# Recognition of a nucleotidyltransferase domain by a helical minibinder

The starting design is a helical minibinder of 68 residues, set against a nucleotidyltransferase domain-containing protein from Bacillota. All structures and outcomes here come from computational prediction, and none is confirmed by experiment.

Target sequence: MMKIDLPHRVIESIKQLGKKYAIQKIILFGSRARGDNSSRSDIDLAIYPSIGFSSKGSFASDIEDLDTLLKIDLVFIDENTDPQLIDTIEKEGVVLYER

Starting design: SRELEEYLVERLREKVERRIRRRRGELGNPEGRREFLRELERALANFSIDYPEYGDVSIRVAREVVSQ

Predicted starting complex, target first:
Amino acid sequence: MMKIDLPHRVIESIKQLGKKYAIQKIILFGSRARGDNSSRSDIDLAIYPSIGFSSKGSFASDIEDLDTLLKIDLVFIDENTDPQLIDTIEKEGVVLYER
Amino acid sequence: SRELEEYLVERLREKVERRIRRRRGELGNPEGRREFLRELERALANFSIDYPEYGDVSIRVAREVVSQ
Repeated sequence: MMKIDLPHRVIESIKQLGKKYAIQKIILFGSRARGDNSSRSDIDLAIYPSIGFSSKGSFASDIEDLDTLLKIDLVFIDENTDPQLIDTIEKEGVVLYER
Repeated sequence: SRELEEYLVERLREKVERRIRRRRGELGNPEGRREFLRELERALANFSIDYPEYGDVSIRVAREVVSQ
């Protein structure tokens, strides 16, 4: 079982937004996924949108309004995403939500 | 720690100010203000769960920001 340094409540909130927006997959990456984060480290999320997704602004706004003091950085994944970033996410990522 | 506390205080200030800005049109009437305060109370309760040792500080900071 993977253990990550994030409050369970925050993880559940992210999952609910994934469901609300019919997101295909949300992957935590970066220091919190690797386990070398500090208590102030950002939450880095890779967002795999469903085909035809057009609500990035609304999704980002709802993410910003979550009841957490940690900063959440979003990367929306598509076919133009830097392949090295994709490789990093696949190697270290922790899936938080998948439709 | 003191560095973590300072970070959390600044982040909290930013979150409360954002919520005020987003609801500014609604804060002109009593029902809008009550709904805003209810949401702020929920948020503070959640912050206290996440950071129990900073719960009192977060309440104080939120009240200071709202009173401006």

The binder's first two helices lie against the target loop running from L66 to K71. Binder L8, L12, F47 and Y51 gather around target L69, while binder R11 and K15 donate hydrogen bonds to the target's backbone. On one side, binder R18, R19, R22 and R42 form salt bridges with target D65 or D67, and binder D50 pairs with target R9. On the other, binder L4 and Y7 rest on target S39 and R40.

Each step mutates the running best binder, and mutations carry forward only when they improve the prediction.

## Step 1: L8->W

The L8->W variant is predicted to engage the target about as strongly as the starting design does. Both side chains lie against target L69, and the larger indole finds no new partner. Leucine stays.

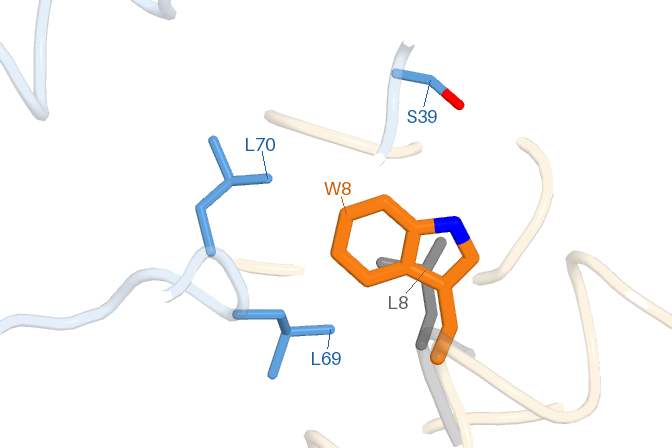
L8->W beside target S39, L69 and L70, with the old side chain gray, the new one orange and target residues blue. Only one of the repeated predictions is pictured each time, with dashes for its possible hydrogen bonds; the text follows the consensus of the predictions, so the two can differ.

## Step 2: K15->R

For K15->R, predicted binding deteriorates sharply. The lysine hydrogen-bonds to the backbone of target E64, L66 and T68, whereas the arginine variant cannot be placed reliably. A compact ammonium group probably fits among these carbonyl oxygens in a way that a broad, flat guanidinium cannot.

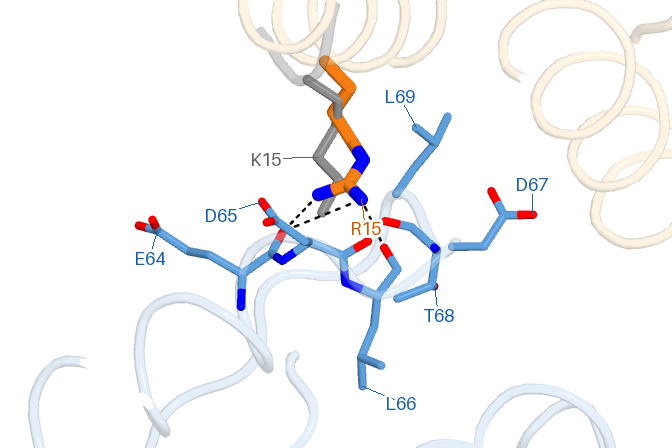
K15->R with the target stretch from E64 to L69.

## Step 3: Y7->D and A43->K

Together, Y7->D and A43->K seem to hurt modelled binding. Beforehand, binder Y7 rests on target R40 and binder A43 grazes target D67; afterwards, the binding arrangement is uncertain. Both new charges look complementary to those neighbours, but that apparently does not suffice. Neither mutation can be blamed alone.

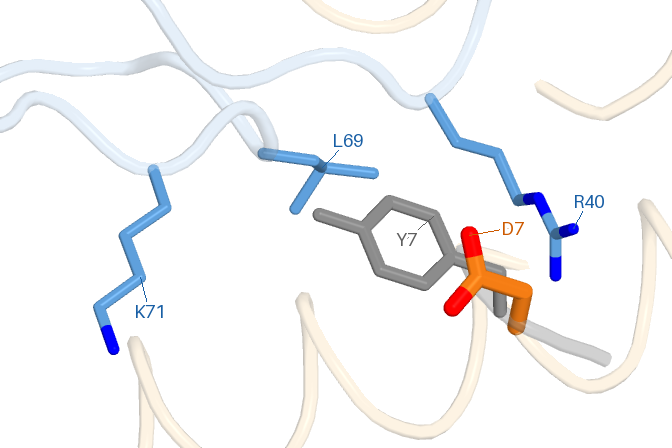
Y7->D, with the variant laid onto the earlier pose, near target R40, L69 and K71.

## Step 4: Y54->F

Comparing Y54->F with the running best, the predicted advantage goes to the variant. The tyrosine, in a binder loop, has no lasting contact with the target, but phenylalanine reaches target L69. Removing the hydroxyl plausibly lets the ring join the nonpolar cluster there. F54 carries forward.

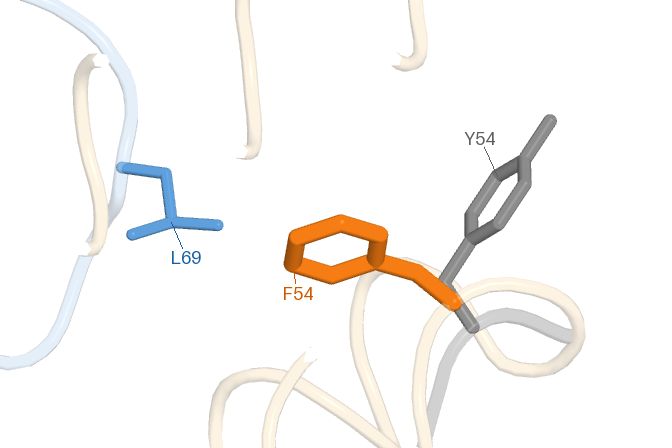
Y54->F beside target L69.

## Step 5: R11->I

The computed binding outcome for R11->I is a large loss. In the first helix, the arginine hydrogen-bonds to the backbone of target L69 and lies along target L69 and K71. The variant has no dependable placement, perhaps because isoleucine offers neither the reach nor a side-chain donor.

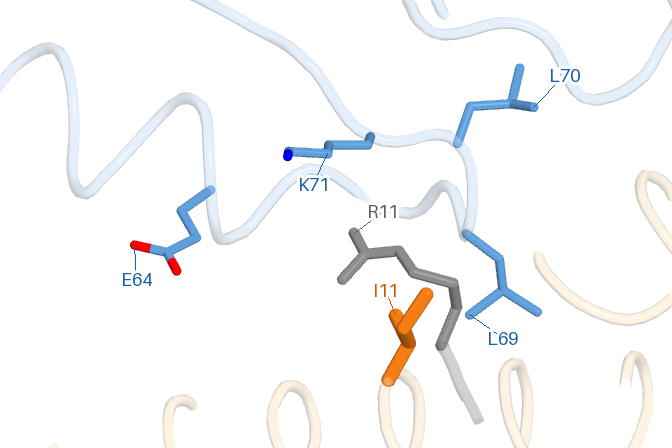
R11->I with target E64, L69, L70 and K71.

## Step 6: R22->K and A43->L

With R22->K and A43->L in place, the target is expected to be engaged less well than by the running best. Lysine keeps the salt bridge to target D65 but loses arginine's packing against it. Leucine, like alanine, only brushes target D67, and binder F47 loses contact with target D67 and T68. Either mutation could be responsible.

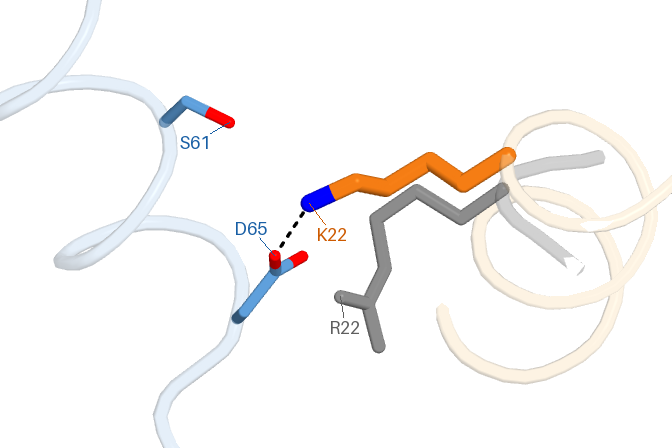
R22->K near target S61 and D65.

## Step 7: E3->Q and R11->A

The variant carrying E3->Q and R11->A is predicted to engage the target far less strongly than the running best does. Its position on the target becomes uncertain. Binder E3 only skims target R40, whereas alanine removes binder R11's hydrogen bond to the target backbone. Step 5 makes the missing arginine the likelier cause, although this pair does not isolate it.

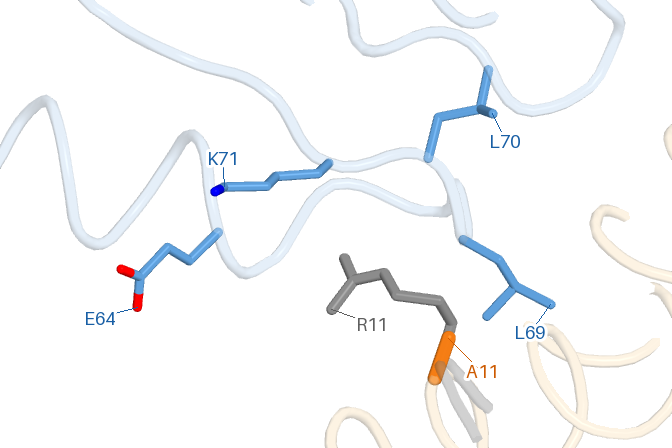
R11->A with target E64, L69, L70 and K71.

## Step 8: F47->L

For F47->L, modelled binding deteriorates severely. From the second helix, the phenyl ring covers target D67, T68 and L69; with leucine, no trustworthy arrangement emerges. Both residues are hydrophobic, so the ring's breadth and flatness probably matter.

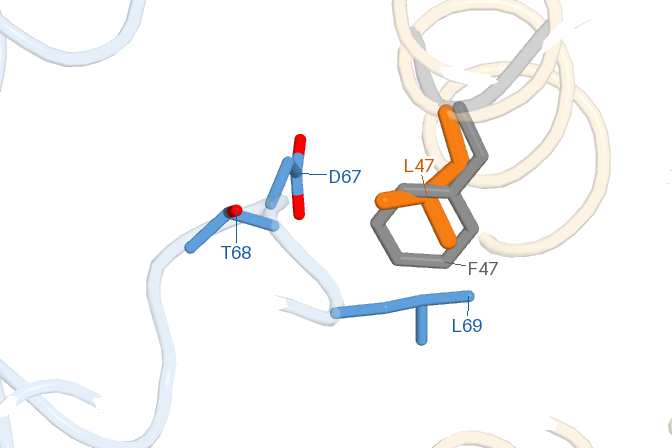
F47->L facing target D67, T68 and L69.

## Step 9: Y51->V

Y51->V seems to hurt predicted binding badly. This loop tyrosine only brushes target S39, L69 and L70, and valine still brushes the latter two. Elsewhere, binder Y7, L8 and R42 lose contacts with target R40, L69 and D67 respectively, while binder N46, D50 and E53 gain polar ones. The tyrosine may help seat the whole binder.

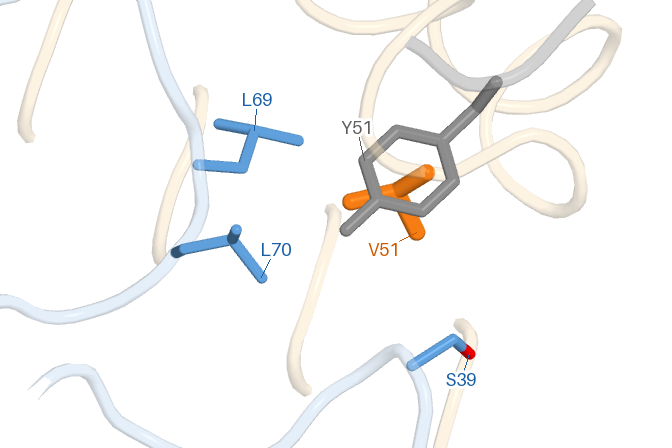
Y51->V near target S39, L69 and L70.

## Step 10: L8->F

Between L8->F and the running best, computed binding is a tie. Phenylalanine keeps the contact with target L69 and adds target L70, without evident benefit. Taken with step 1, this suggests that several large hydrophobic side chains serve equally. Leucine again stays.

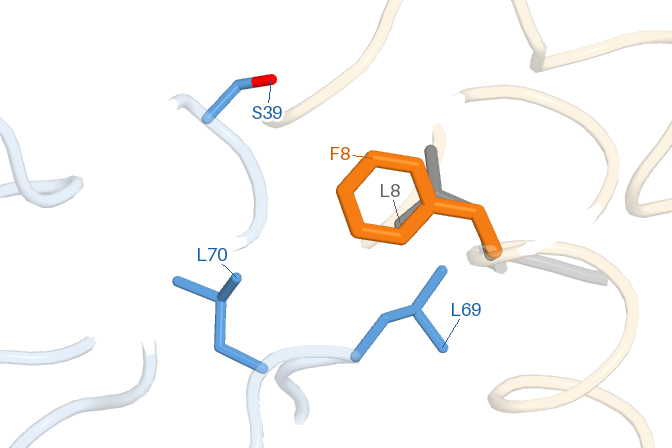
L8->F beside target S39, L69 and L70.

## Step 11: L4->Y

Relative to the running best, the predicted binding outcome for L4->Y is a loss. Near the start of the first helix, leucine and tyrosine both lie against target S39 and R40, so the contacts do not explain the decline.

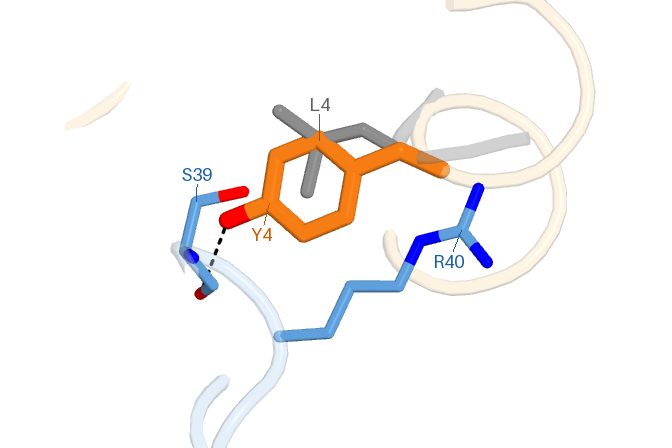
L4->Y with target S39 and R40.

## Step 12: L4->F

With L4->F in place, modelled engagement is better than with the running best. Phenylalanine also meets target S39 and R40, and binder K15 gains packing against target L69. Since tyrosine fares worse than leucine, a ring seems useful here only without the hydroxyl, which may be costly to shield from water. F4 carries forward.

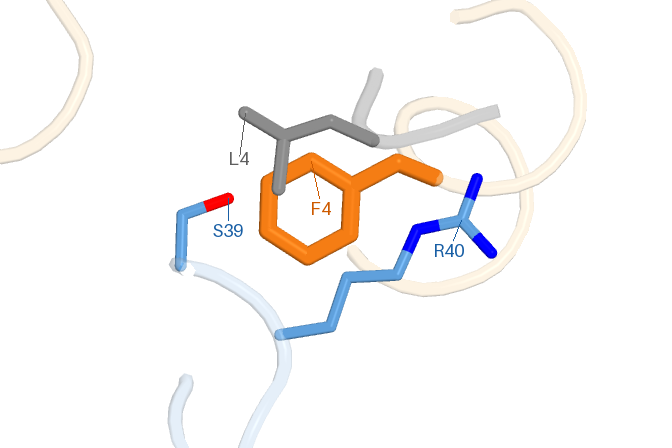
L4->F with target S39 and R40.

## Step 13: Y7->W and N46->H

The variant with Y7->W and N46->H is predicted to engage the target about as strongly as the running best does. Binder Y7 by now makes only glancing contacts, whereas tryptophan settles on target R40 and L70. Histidine preserves asparagine's contacts except the hydrogen bond to target R9. Binder L8 also leaves target L69, and binder R11 loses a hydrogen bond to the backbone of target L70. Gains and losses may cancel, and neither mutation is kept.

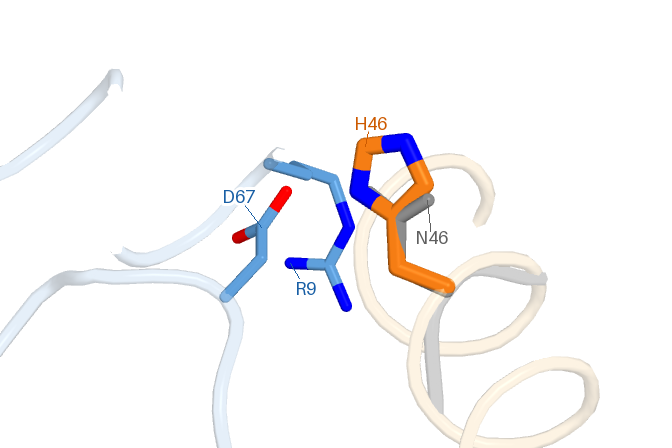
N46->H beside target R9 and D67.

## Step 14: E10->S and L12->I

For E10->S with L12->I, predicted binding improves. Binder position 10 has no persistent target partner before or after, and isoleucine meets target L69 as leucine does. Around them, binder A43 closes on target D67, and binder N46 trades its hydrogen bond to target D67 for a backbone hydrogen bond with target R9. Binder R42 and F54 lose contacts, and binder E14 approaches the like-charged target E64.

These mixed shifts suggest a small repositioning but give no clear cause. Both mutations carry forward, with the credit unresolved.

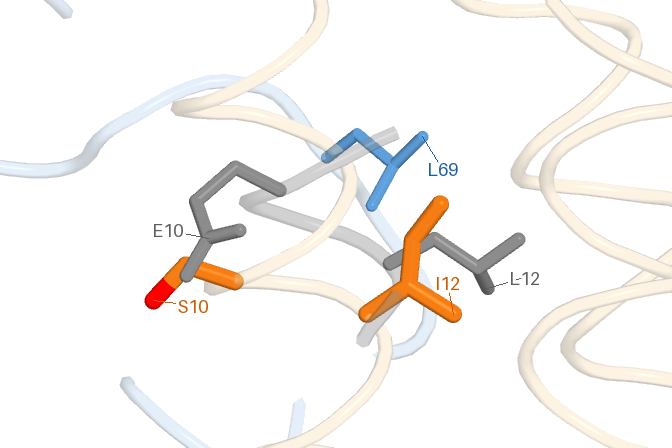
L12->I and E10->S, shown with target L69.

## Step 15: Y7->W

On its own, Y7->W seems to help computed binding. Tyrosine scarcely reaches target K71, while tryptophan spreads across target R40, L69 and L70, plausibly bridging the two target loops with its wide ring. Binder R18 takes over a salt bridge to target E64 from binder R11, and binder R42 regains target D67. W7 carries forward.

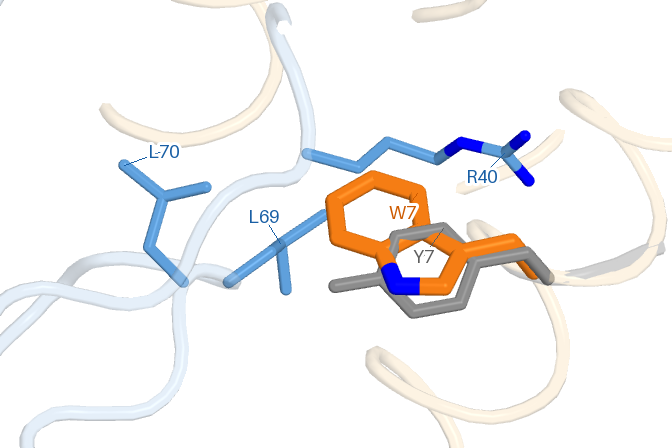
Y7->W, with the old binder laid onto the new pose, near target R40, L69 and L70.

## Step 16: A43->L and I49->E

Setting A43->L and I49->E against the running best, the predicted advantage stays with the running best. Both sit in the second helix. Leucine presses on target D67, which alanine only grazes, and glutamate comes just within reach of target R9, where isoleucine has no regular partner. Binder R19 adds a salt bridge to target D65. These added contacts leave the loss unexplained.

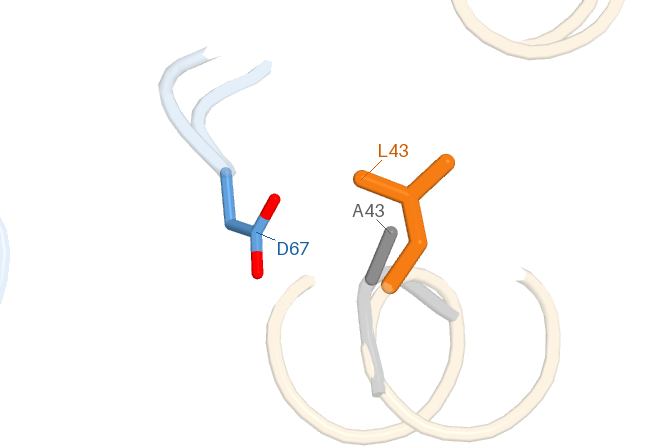
A43->L beside target D67.

## Step 17: R22->K and A43->L

The modelled binding outcome for R22->K with A43->L is a large loss. Unlike in step 6, lysine keeps both packing and salt bridge with target D65. Leucine now lies against target D67, and binder R42 loses its salt bridge there. Crowding that carboxylate with a nonpolar group may be costly, but A43->L is not tested alone.

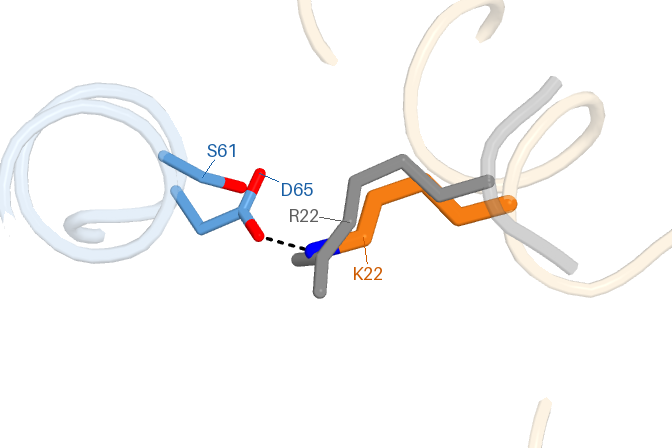
R22->K near target S61 and D65.

## Step 18: V57->R

With V57->R in place, predicted engagement is far worse than with the running best. Neither side chain, in the third helix, keeps contact with the target, so the interface offers no explanation. A long, charged residue might disturb the binder's own packing.

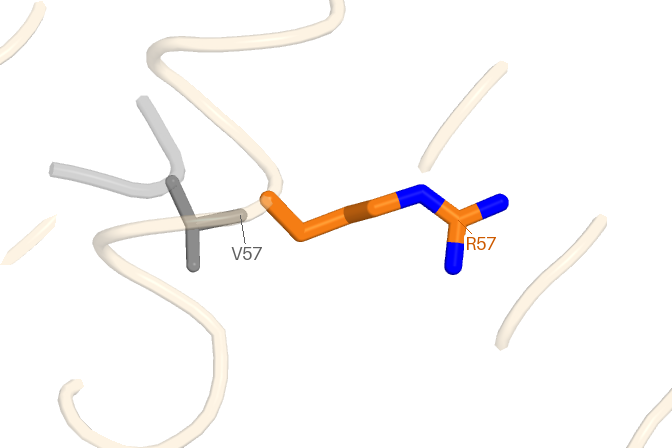
V57->R, with no target residue close enough to draw.

## Step 19: N46->H

The N46->H variant is expected to engage the target about as strongly as the running best does. Both side chains lie against target R9 and D67 and hydrogen-bond to the latter, so imidazole appears able to stand in for the amide. Asparagine stays.

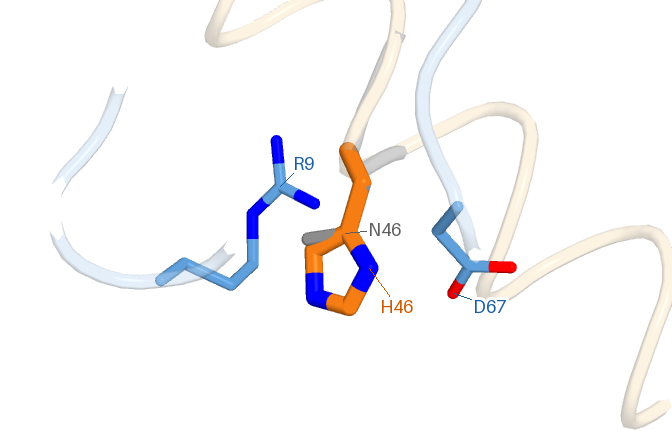
N46->H with target R9 and D67.

## The final design

The overall best is the design from step 15, which carries L4->F, Y7->W, E10->S, L12->I and Y54->F. It is predicted to bind far better than the start, and its interface is modelled with confidence.

Final sequence: SREFEEWLVSRIREKVERRIRRRRGELGNPEGRREFLRELERALANFSIDYPEFGDVSIRVAREVVSQ

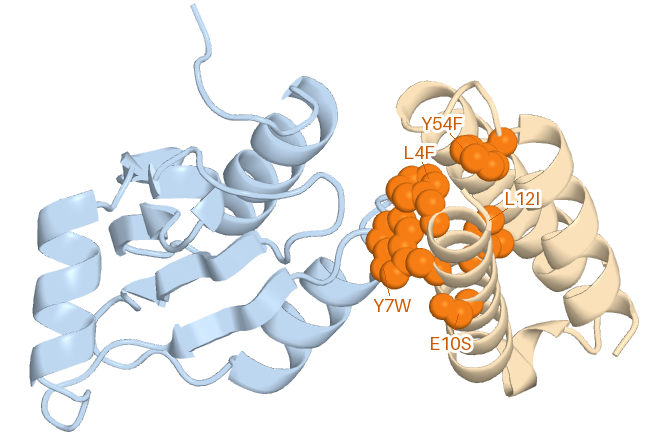
The final complex, with the target pale blue, the binder pale orange and side chains that differ from the start as orange spheres.

## What this target wants from a binder

The predictions favor a hydrophobic cradle around target L69. Binder F47 and Y51 both fare much better than the smaller aliphatic replacements tried. Binder position 8 accepts leucine, phenylalanine or tryptophan, and position 12 leucine or isoleucine. Phenylalanine is preferred to tyrosine at binder position 54, although its direct contact does not persist. Toward target R40, the favored binder residues are F4 and W7.

They also favor long, cationic hydrogen-bond donors aimed at the target's backbone: arginine at binder position 11 and specifically lysine at 15. Binder R18, R19, R22 and R42 complement the acidic patch of target E64, D65 and D67, and binder D50 pairs with target R9, though none is tested singly. Binder position 46 takes asparagine or histidine.

The predictions argue against shortening binder R11, exchanging its K15 for arginine, and placing tyrosine at position 4 or arginine at 57. Every pair of mutations that enlarges binder A43 also fares worse. On this surface, neither conserving a charge nor adding a contact guarantees that predicted binding holds up.